# Changing an antibody Fv against a Streptomyces DUF5133 protein

The target was a DUF5133 domain-containing protein from Streptomyces: MLLPDKPQVAFLLERYRAWERLMLANPSNGTVRGRFEDTAYTLCVLMGRRSAREAALAAEHYLGTRKSPCTVSDPLG

The starting Fv, numbered sequentially along each chain, was: VH: QVQLQQSGPRLVRPSQTLSLTCAISGDSITSRGIHWNWIRQSPSRGLEWLGYTGYGSSFYNDYAVSVKSRITVNPDTSRNQFTLQLNSVTPEDTALYYCARGDNREGFDYWGQGTLVTVSS VL: QSALTQPASVSGSPGQSITISCTGTSSDIGRGNSVSWYQQHPDKAPKVLLYYVSSRPSGVSSRFSGSKSGNTASLTISGLQAEDQADYHCSSEDSSGRYVFGGGTKLTVL

Backbone model:
């Protein structure tokens, strides 16, 4: 599997989140809904996921912008 | 192979409506992740994006602020084409008009041949 | 009045490298916005050279490269050839999801 271009992933994720906020604020606006659906689809294709939620999580993980749980592990020899 | 073929009149009188058609082959007007755009070019303004139609759960549009009060871009799924209607034209609307496919990830990757439209009495 | 500012003209000799700038604002270039570049020969439609700042479509020479710093994107053409003589346009998608173009740059090659 080829790794997606990180600047492209970051831009598409930023756009997806921006349109998601607009969609939540303007749920009956057809243009806003269309642009949100468009960004969701594009992010799904880029990240190879079937849902926008999974695609966004994968993008965040790939970019290192989603906090991982802090794991304190004992050293092993 | 994606191709865009433009048609429409080349002379329009002031105050009339400019109408152009772009026929799509090798792709579908309902393709997801694609915007079907109109862009014009003049010596004084360079390239100027005018608007698009795109498809999701239904067709949606967006338009440049400078023309949004006068412009409509209409899809036609049965003919796999889209049209530009620009109302109340003036000589400042004289330009070379292009249709173009906008891929969300790859920019304007396919362009029509261009139609030089003159707005004159 | 273009939304993005490009130099009106640039010139170079065969074999040299040149850079064309495209300057906007944080809302159209500086906030992770995509930037694309188009080559246009006389009487021809524009042809995409680069998208997402630095990505090349299949079939576009590696002599064309792109970068962005702050509110300025740059197209660099290395190893200039006579056929590179053309107009070059930058474009971006602004924060409202609308497209904007630069004023264009005429490249002359000796």
């Amino acid at each position: 599997m080829l790794l997606p271009d990180k600047p492209q992933v970051a831009f598409l994720l930023e756009r997806y989140r921006a349109w998601e906020r607009l969609m939540l604020a303007n749920p009956s606006n057809g243009t806003v809904r269309g642009r949100f659906e468009d960004t969701a689809y594009t992010l799904c294709v880029l990240m190879g996921r079937r849902s926008a939620r999974e695609a966004a999580l994968a993008a965040e993980h790939y970019l290192g912008t989603r906090k991982s749980p802090c794991t304190v592990s004992d050293p092993l020899g | 192979q994606v191709q865009l073929q433009q048609s429409g009149p080349r002379l329009v009188r002031p105050s009339q409506t400019l109408s152009l058609t772009c026929a799509i082959s090798g792709d579908s007007i309902t393709s997801r992740g694609i915007h079907w755009n109109w862009i014009r070019q003049s010596p004084s303004r360079g390239l100027e994006w005018l608007g698009y139609t795109g498809y999701g759960s239904s067709f949606y549009n967006d338009y440049a602020v400078s023309v949004k009060s006068r412009i409509t871009v209409n899809p036609d799924t049965s003919r796999n084409q889209f049209t530009l209607q620009l109302n109340s034209v003036t000589p400042e609307d004289t330009a070379l008009y292009y249709c173009a496919r906008g891929d969300n990830r790859e920019g304007f990757d396919y362009w029509g041949q261009g139609t030089l439209v003159t707005v004159s009495s | 009045q273009s939304a993005l500012t490009q130099p009106a003209s640039v010139s170079g000799s065969p074999g040299q490298s040149i850079t064309i700038s495209c300057t906007g604002t944080s809302s159209d270039i500086g906030r992770g916005n995509s930037v694309s570049w188009y080559q246009q020969h006389p009487d021809k439609a524009p042809k995409v050279l680069l998208y997402y700042v630095s990505s090349r479509p299949s079939g576009v020479s590696s002599r064309f490269s792109g970068s962005k710093s702050g509110n300025t994107a740059s197209l660099t053409i290395s190893g200039l050839q006579a056929e590179d003589q053309a107009d070059y346009h930058c474009s971006s998608e602004d924060s409202s999801g609308r497209y904007v173009f630069g004023g264009g740059t005429k490249l002359t090659v000796l």

All structures and outcomes here were computational predictions, and none was checked by experiment.

Trial 1. VH I34V and VH G56S changed residues that only grazed the target, at D38 and E37 respectively. The variant scored above the starting design and became the parent. VH S56 lay against target E37 and hydrogen-bonded to it, VH V34 made no lasting contact, and VL R31 gained a salt bridge to target E14. A small hydroxyl donor beside a carboxylate probably helped, although neither change was tested alone.

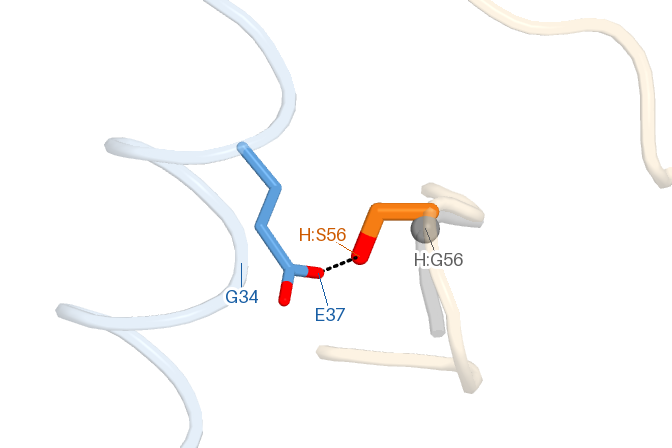
VH G56S beside target G34 and E37, with the old residue in gray, the new in orange and the target in blue. Only one of the repeated predictions is pictured each time, with dashes for its possible hydrogen bonds; some don't hold up in repeat predictions, and the text doesn't count them.

Trial 2. VH G33W replaced a glycine that brushed target D38, Y41 and T42, while VL S55K altered a residue with no stable contact. The pair was predicted to diminish binding, and the parent was retained. The tryptophan rested on target E37, D38 and Y41, but VH R32 lost its packing on target Y41, and the lysine found no partner. The large ring may have displaced a useful neighbor.

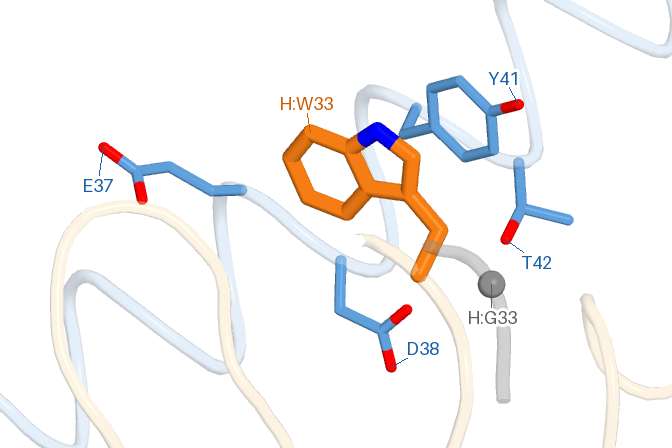
VH G33W with target E37, D38, Y41 and T42.

Trial 3. VH S56R replaced the serine bonded to target E37, and VH R105K shortened a side chain lying against target T42. This design scored far below the parent and was dropped. VH R56 formed a salt bridge with target D38 and bonded to the backbone of target G34, while VH K105 lost contact. The pose shifted, breaking the hydrogen bonds from VH Y52 to target R35 and from VH S57 to target E37. The new charge pair apparently could not repay the disruption around it.

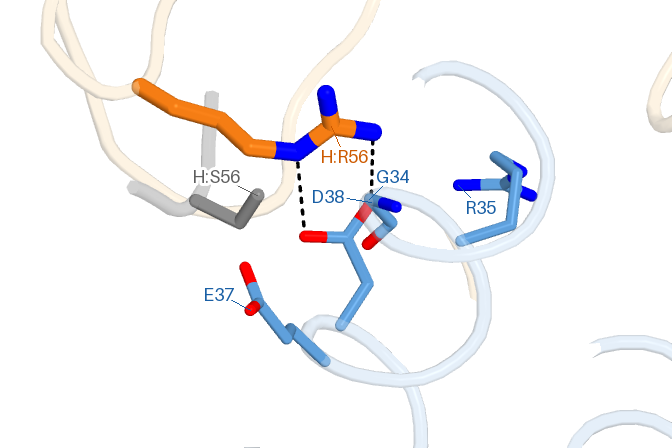
VH S56R with target G34, R35, E37 and D38.

Trial 4. VH S57I replaced a serine that bonded to target E37 through both backbone and side chain, and VL Y52S removed a ring resting on target Q8. The result scored below the parent and was set aside. The isoleucine packed against target R33 and E37, but VL S52 scarcely reached target Q8. VH S56 also exchanged its bond to target E37 for one to the backbone of target G34. Lost polar pairing, lost VL packing or both could explain the decline.

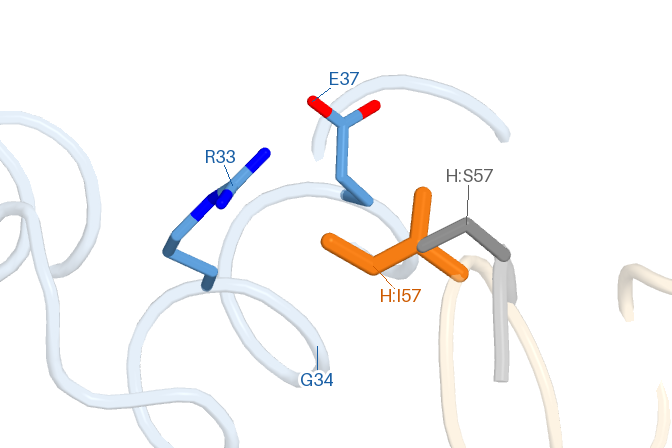
VH S57I near target R33, G34 and E37.

Trial 5. VL Y52I changed the same tyrosine on target Q8, together with VL P57A at a position without stable contact. These changes were predicted to boost binding and were carried forward. VL I52 packed against both target Q8 and F11. In a shifted pose, the backbones of VH G33 and VH N104 bonded to target D38 and R15 respectively, and VH Y60 settled against target T31, though the salt bridge from VL R31 to target E14 was lost. A branched hydrophobic side chain plausibly suited the target's phenylalanine, but the alanine may also have contributed.

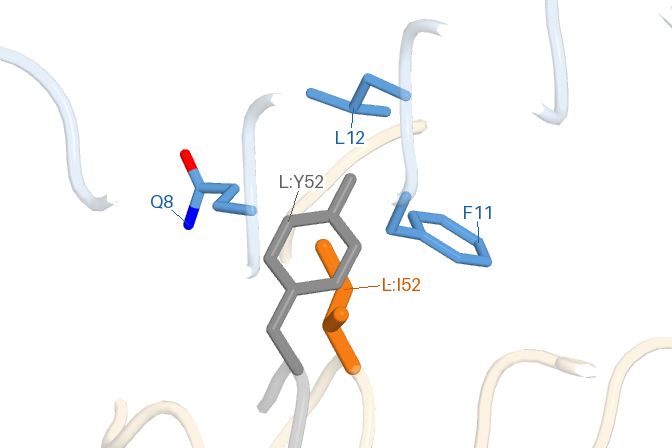
VL Y52I with target Q8, F11 and L12.

Trial 6. VH S57R replaced a hydrogen-bond partner of target E37, and VH N61G trimmed a residue whose backbone bonded to target T31. The variant scored about level with the parent, which stayed in place. The arginine formed a salt bridge with target E37 but also approached the positive target R33, so attraction and repulsion may have cancelled. VH G61 kept the backbone bond, which required no side chain. Elsewhere, VH R105 lost a hydrogen bond to target Q8.

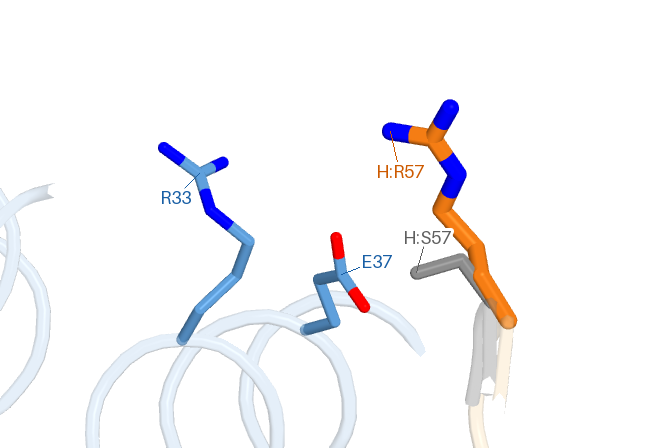
VH S57R beside target R33 and E37.

Trial 7. VH S56K was paired with VH N104W. The serine had bonded to target E37, and the asparagine to target D38 and T42 and, through its backbone, to target R15. The combination was predicted to diminish binding sharply and was discarded. The Fv could not be placed reliably on the target, leaving the new contacts unknown. Tryptophan was probably ill suited to the asparagine's compact polar network, and lysine may have been too long for the serine's site.

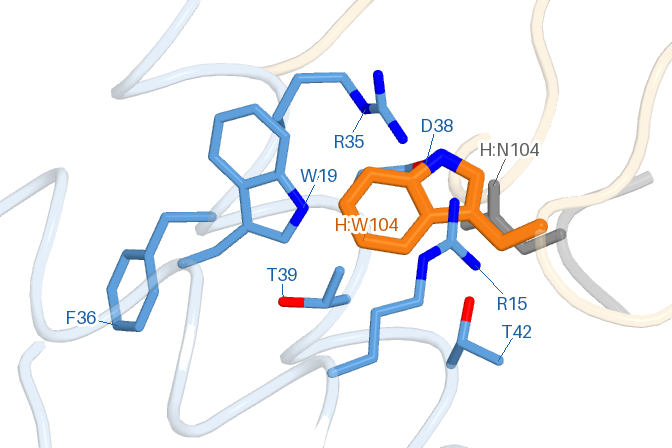
VH N104W, laid onto the parent's pose, with target R15, W19, R35, D38 and T42.

Trial 8. VH S56D altered the serine bonded to target E37, while VL E93D shortened a glutamate that formed salt bridges with target R15 and R35. Scoring far below the parent, the variant was not kept. VH D56 put negative charge against target E37, and VH S57 lost its side-chain bond there. VL D93 reached target R15 but no longer R35. Repulsion and shorter reach likely outweighed a new hydrogen bond from VL Y51 to target Q8.

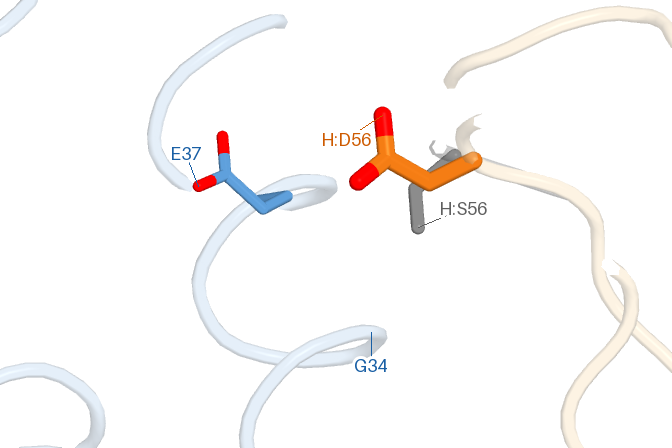
VH S56D with target G34 and E37.

Trial 9. VH S56Y put a ring in place of the serine on target E37, and VH N104G removed the side chain that engaged target D38 and T42. The design scored far below the parent and was abandoned. No dependable model of the complex emerged. Glycine could not supply the amide's hydrogen bonds and tyrosine may have crowded its site, but their effects could not be separated.

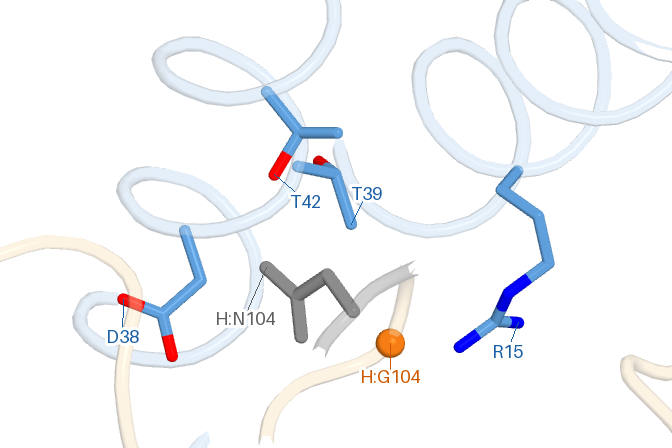
VH N104G with target R15, D38, T39 and T42.

Trial 10. VH G33Y enlarged the glycine whose backbone bonded to target D38, and VH Y52F removed the hydroxyl from a tyrosine bonded to target R35. Together they were predicted to diminish binding greatly, so the parent stood. The pose was too uncertain for contacts to be read. Phenylalanine could not have kept the hydroxyl's bond, and a ring at VH position 33 may have hindered the loop's close approach.

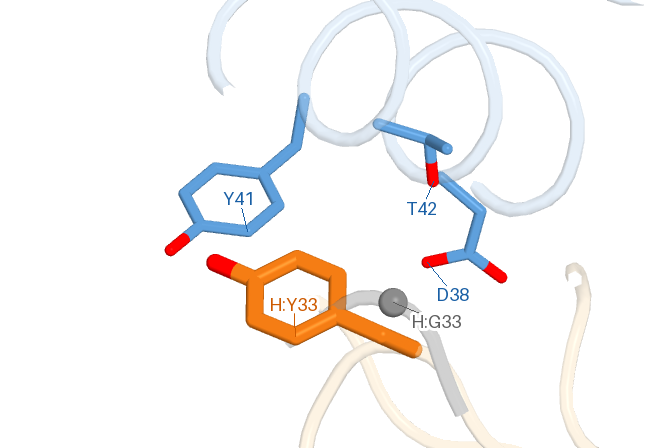
VH G33Y near target D38, Y41 and T42.

Trial 11. VH S57D replaced a serine bonded to target E37, and VL Y51F changed a framework residue in slight contact with target Q8. Predicted binding was essentially unchanged, and neither change was adopted. The aspartate sat near the like-charged target E37 without the serine's bonds, while the phenylalanine packed against target Q8. That packing may have offset a loss, or VH position 57 may simply have tolerated charge.

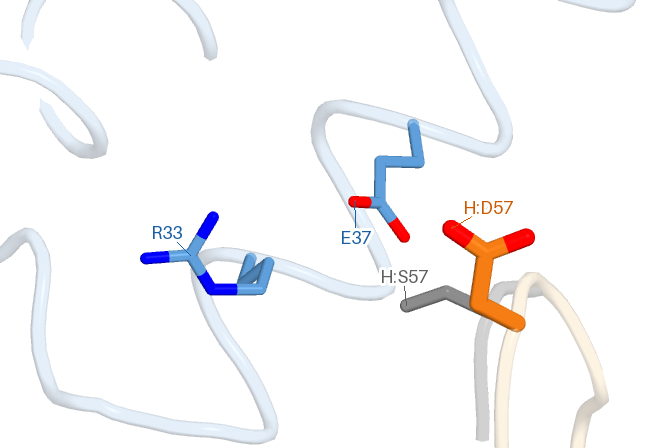
VH S57D with target R33 and E37.

Trial 12. VH H35Q replaced a histidine lying against target R35, and VH Y55Q replaced a tyrosine with no persistent contact. The variant scored above the parent and took its place. Both glutamines only skimmed target D38, with VH Q35 also near target R35. VH Y60 gained packing and a hydrogen bond at target D38, and VH S56 packed against target G34, while VH N104 gave up its bonds to target R15 and the D38 side chain. The glutamines' own contacts did not explain the gain, which may have come from letting their neighbors settle.

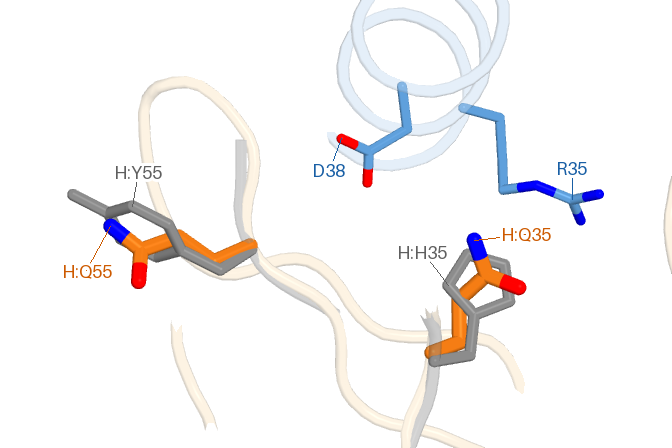
VH H35Q and VH Y55Q with target R35 and D38.

Trial 13. VH Y52W and VH S57Y enlarged the hydrogen-bond partners of target R35 and E37 respectively. This pair scored far below the parent and went no further. The prediction gave no trustworthy arrangement of the chains. Tryptophan lacked the tyrosine's hydroxyl, and the added bulk at both positions may have kept CDR-H2 from fitting against the target helix.

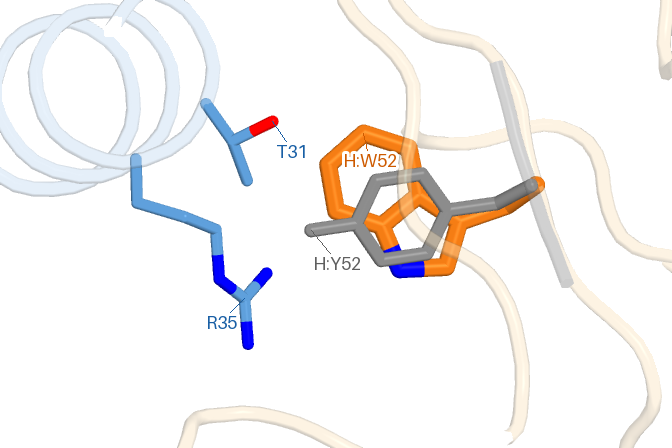
VH Y52W beside target T31 and R35.

Trial 14. VH S56L replaced the serine touching target G34 and E37. It came with VH Y60N, which removed a ring that spanned target T31, G34, R35 and D38 and hydrogen-bonded to the last. The changes were predicted to diminish binding severely and were rejected. With no reliable pose to inspect, likely causes were the loss of broad aromatic packing and the placement of a larger, nonpolar residue beside a carboxylate.

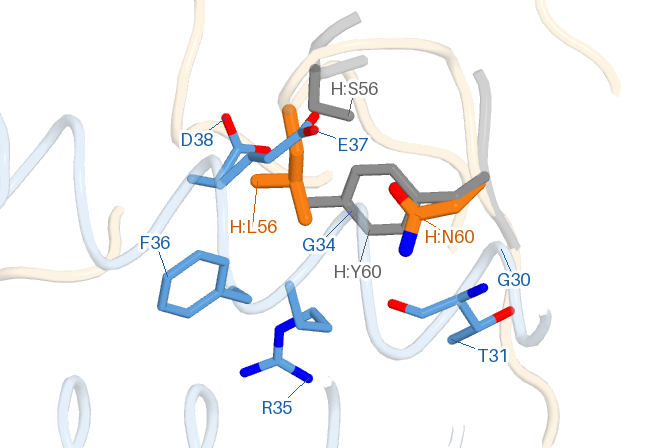
VH Y60N and VH S56L, laid onto the parent's pose, with target T31, G34, R35, E37 and D38.

Trial 15. VH S57K changed a serine bonded to target E37, and VH Y60H put a smaller ring in place of the tyrosine covering target T31, G34, R35 and D38. The variant scored below the parent, which was kept. The lysine formed a salt bridge with target E37, and the histidine preserved the bond to target D38 but packed only against target G34 and R35. Hydrogen bonds from VH G33 to target D38 and from VH Y52 to target R35 disappeared, while others formed from VH Q35 to target D38 and from VH N104 to target R15. The rearranged polar contacts apparently failed to make up for the reduced packing.

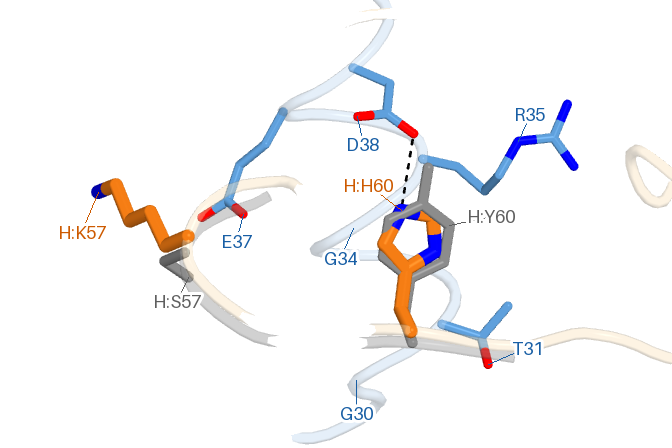
VH Y60H and VH S57K with target T31, G34, R35, E37 and D38.

Trial 16. VH G33H replaced the glycine whose backbone bonded to target D38, and VL Y99E replaced a tyrosine that lightly touched target R35. The design scored far below the parent and was not carried forward. The histidine lay against target Y41 without the backbone bond, and the glutamate found no stable partner. VH Y52 gained packing on target R35, but VH N104 lost its packing on target T42 and its bond to the target D38 backbone. Bulk at VH position 33 again seemed disruptive, although losing the VL tyrosine may also have mattered.

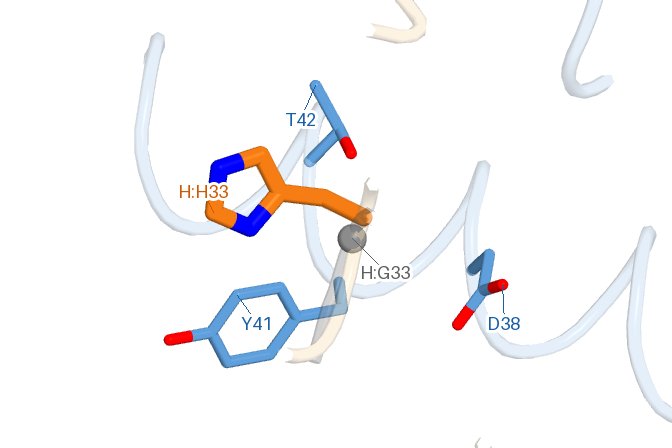
VH G33H with target D38, Y41 and T42.

The best design came from trial 12 and scored far above the start, with a confidently predicted interface. It carried VH I34V, H35Q, Y55Q and G56S, together with VL Y52I and P57A.

Its sequence was: VH: QVQLQQSGPRLVRPSQTLSLTCAISGDSITSRGVQWNWIRQSPSRGLEWLGYTGQSSSFYNDYAVSVKSRITVNPDTSRNQFTLQLNSVTPEDTALYYCARGDNREGFDYWGQGTLVTVSS VL: QSALTQPASVSGSPGQSITISCTGTSSDIGRGNSVSWYQQHPDKAPKVLLYIVSSRASGVSSRFSGSKSGNTASLTISGLQAEDQADYHCSSEDSSGRYVFGGGTKLTVL

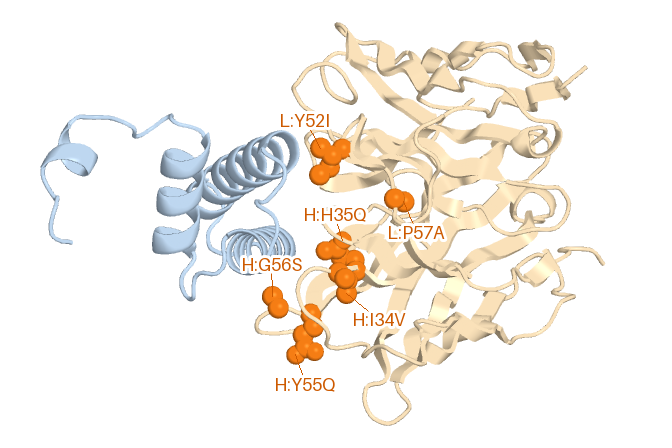
The final complex, with the target in pale blue, the Fv in pale orange and side chains that differ from the start as orange spheres.

Against this target, the predictions favored compact hydrogen-bonding residues along the helix bearing target E37, D38 and T42. Serines at VH 56 and 57 served target E37, glycine at VH 33 offered its backbone to target D38, and asparagine at VH 104 engaged target D38 and T42. Tyrosine was favored at VH 60 to cover that helix and at VH 52 to bond with target R35, and glutamate at VL 93 had the length to bridge target R15 and R35. Around target Q8, F11 and L12, the preferred design packed with isoleucine at VL 52 and the long arginine at VH 105.

The predictions disfavored variants with rings at VH 33, larger or charged residues at VH 56, replacements of VH Y52 or VH N104, or smaller residues at VH 60, VH 105 or VL 93. VH 57 was more tolerant, but new salt bridges from CDR-H2 never accompanied an improvement. Because every change was tested with a partner, these preferences remained inferences, best supported where several substitutions at one position pointed the same way.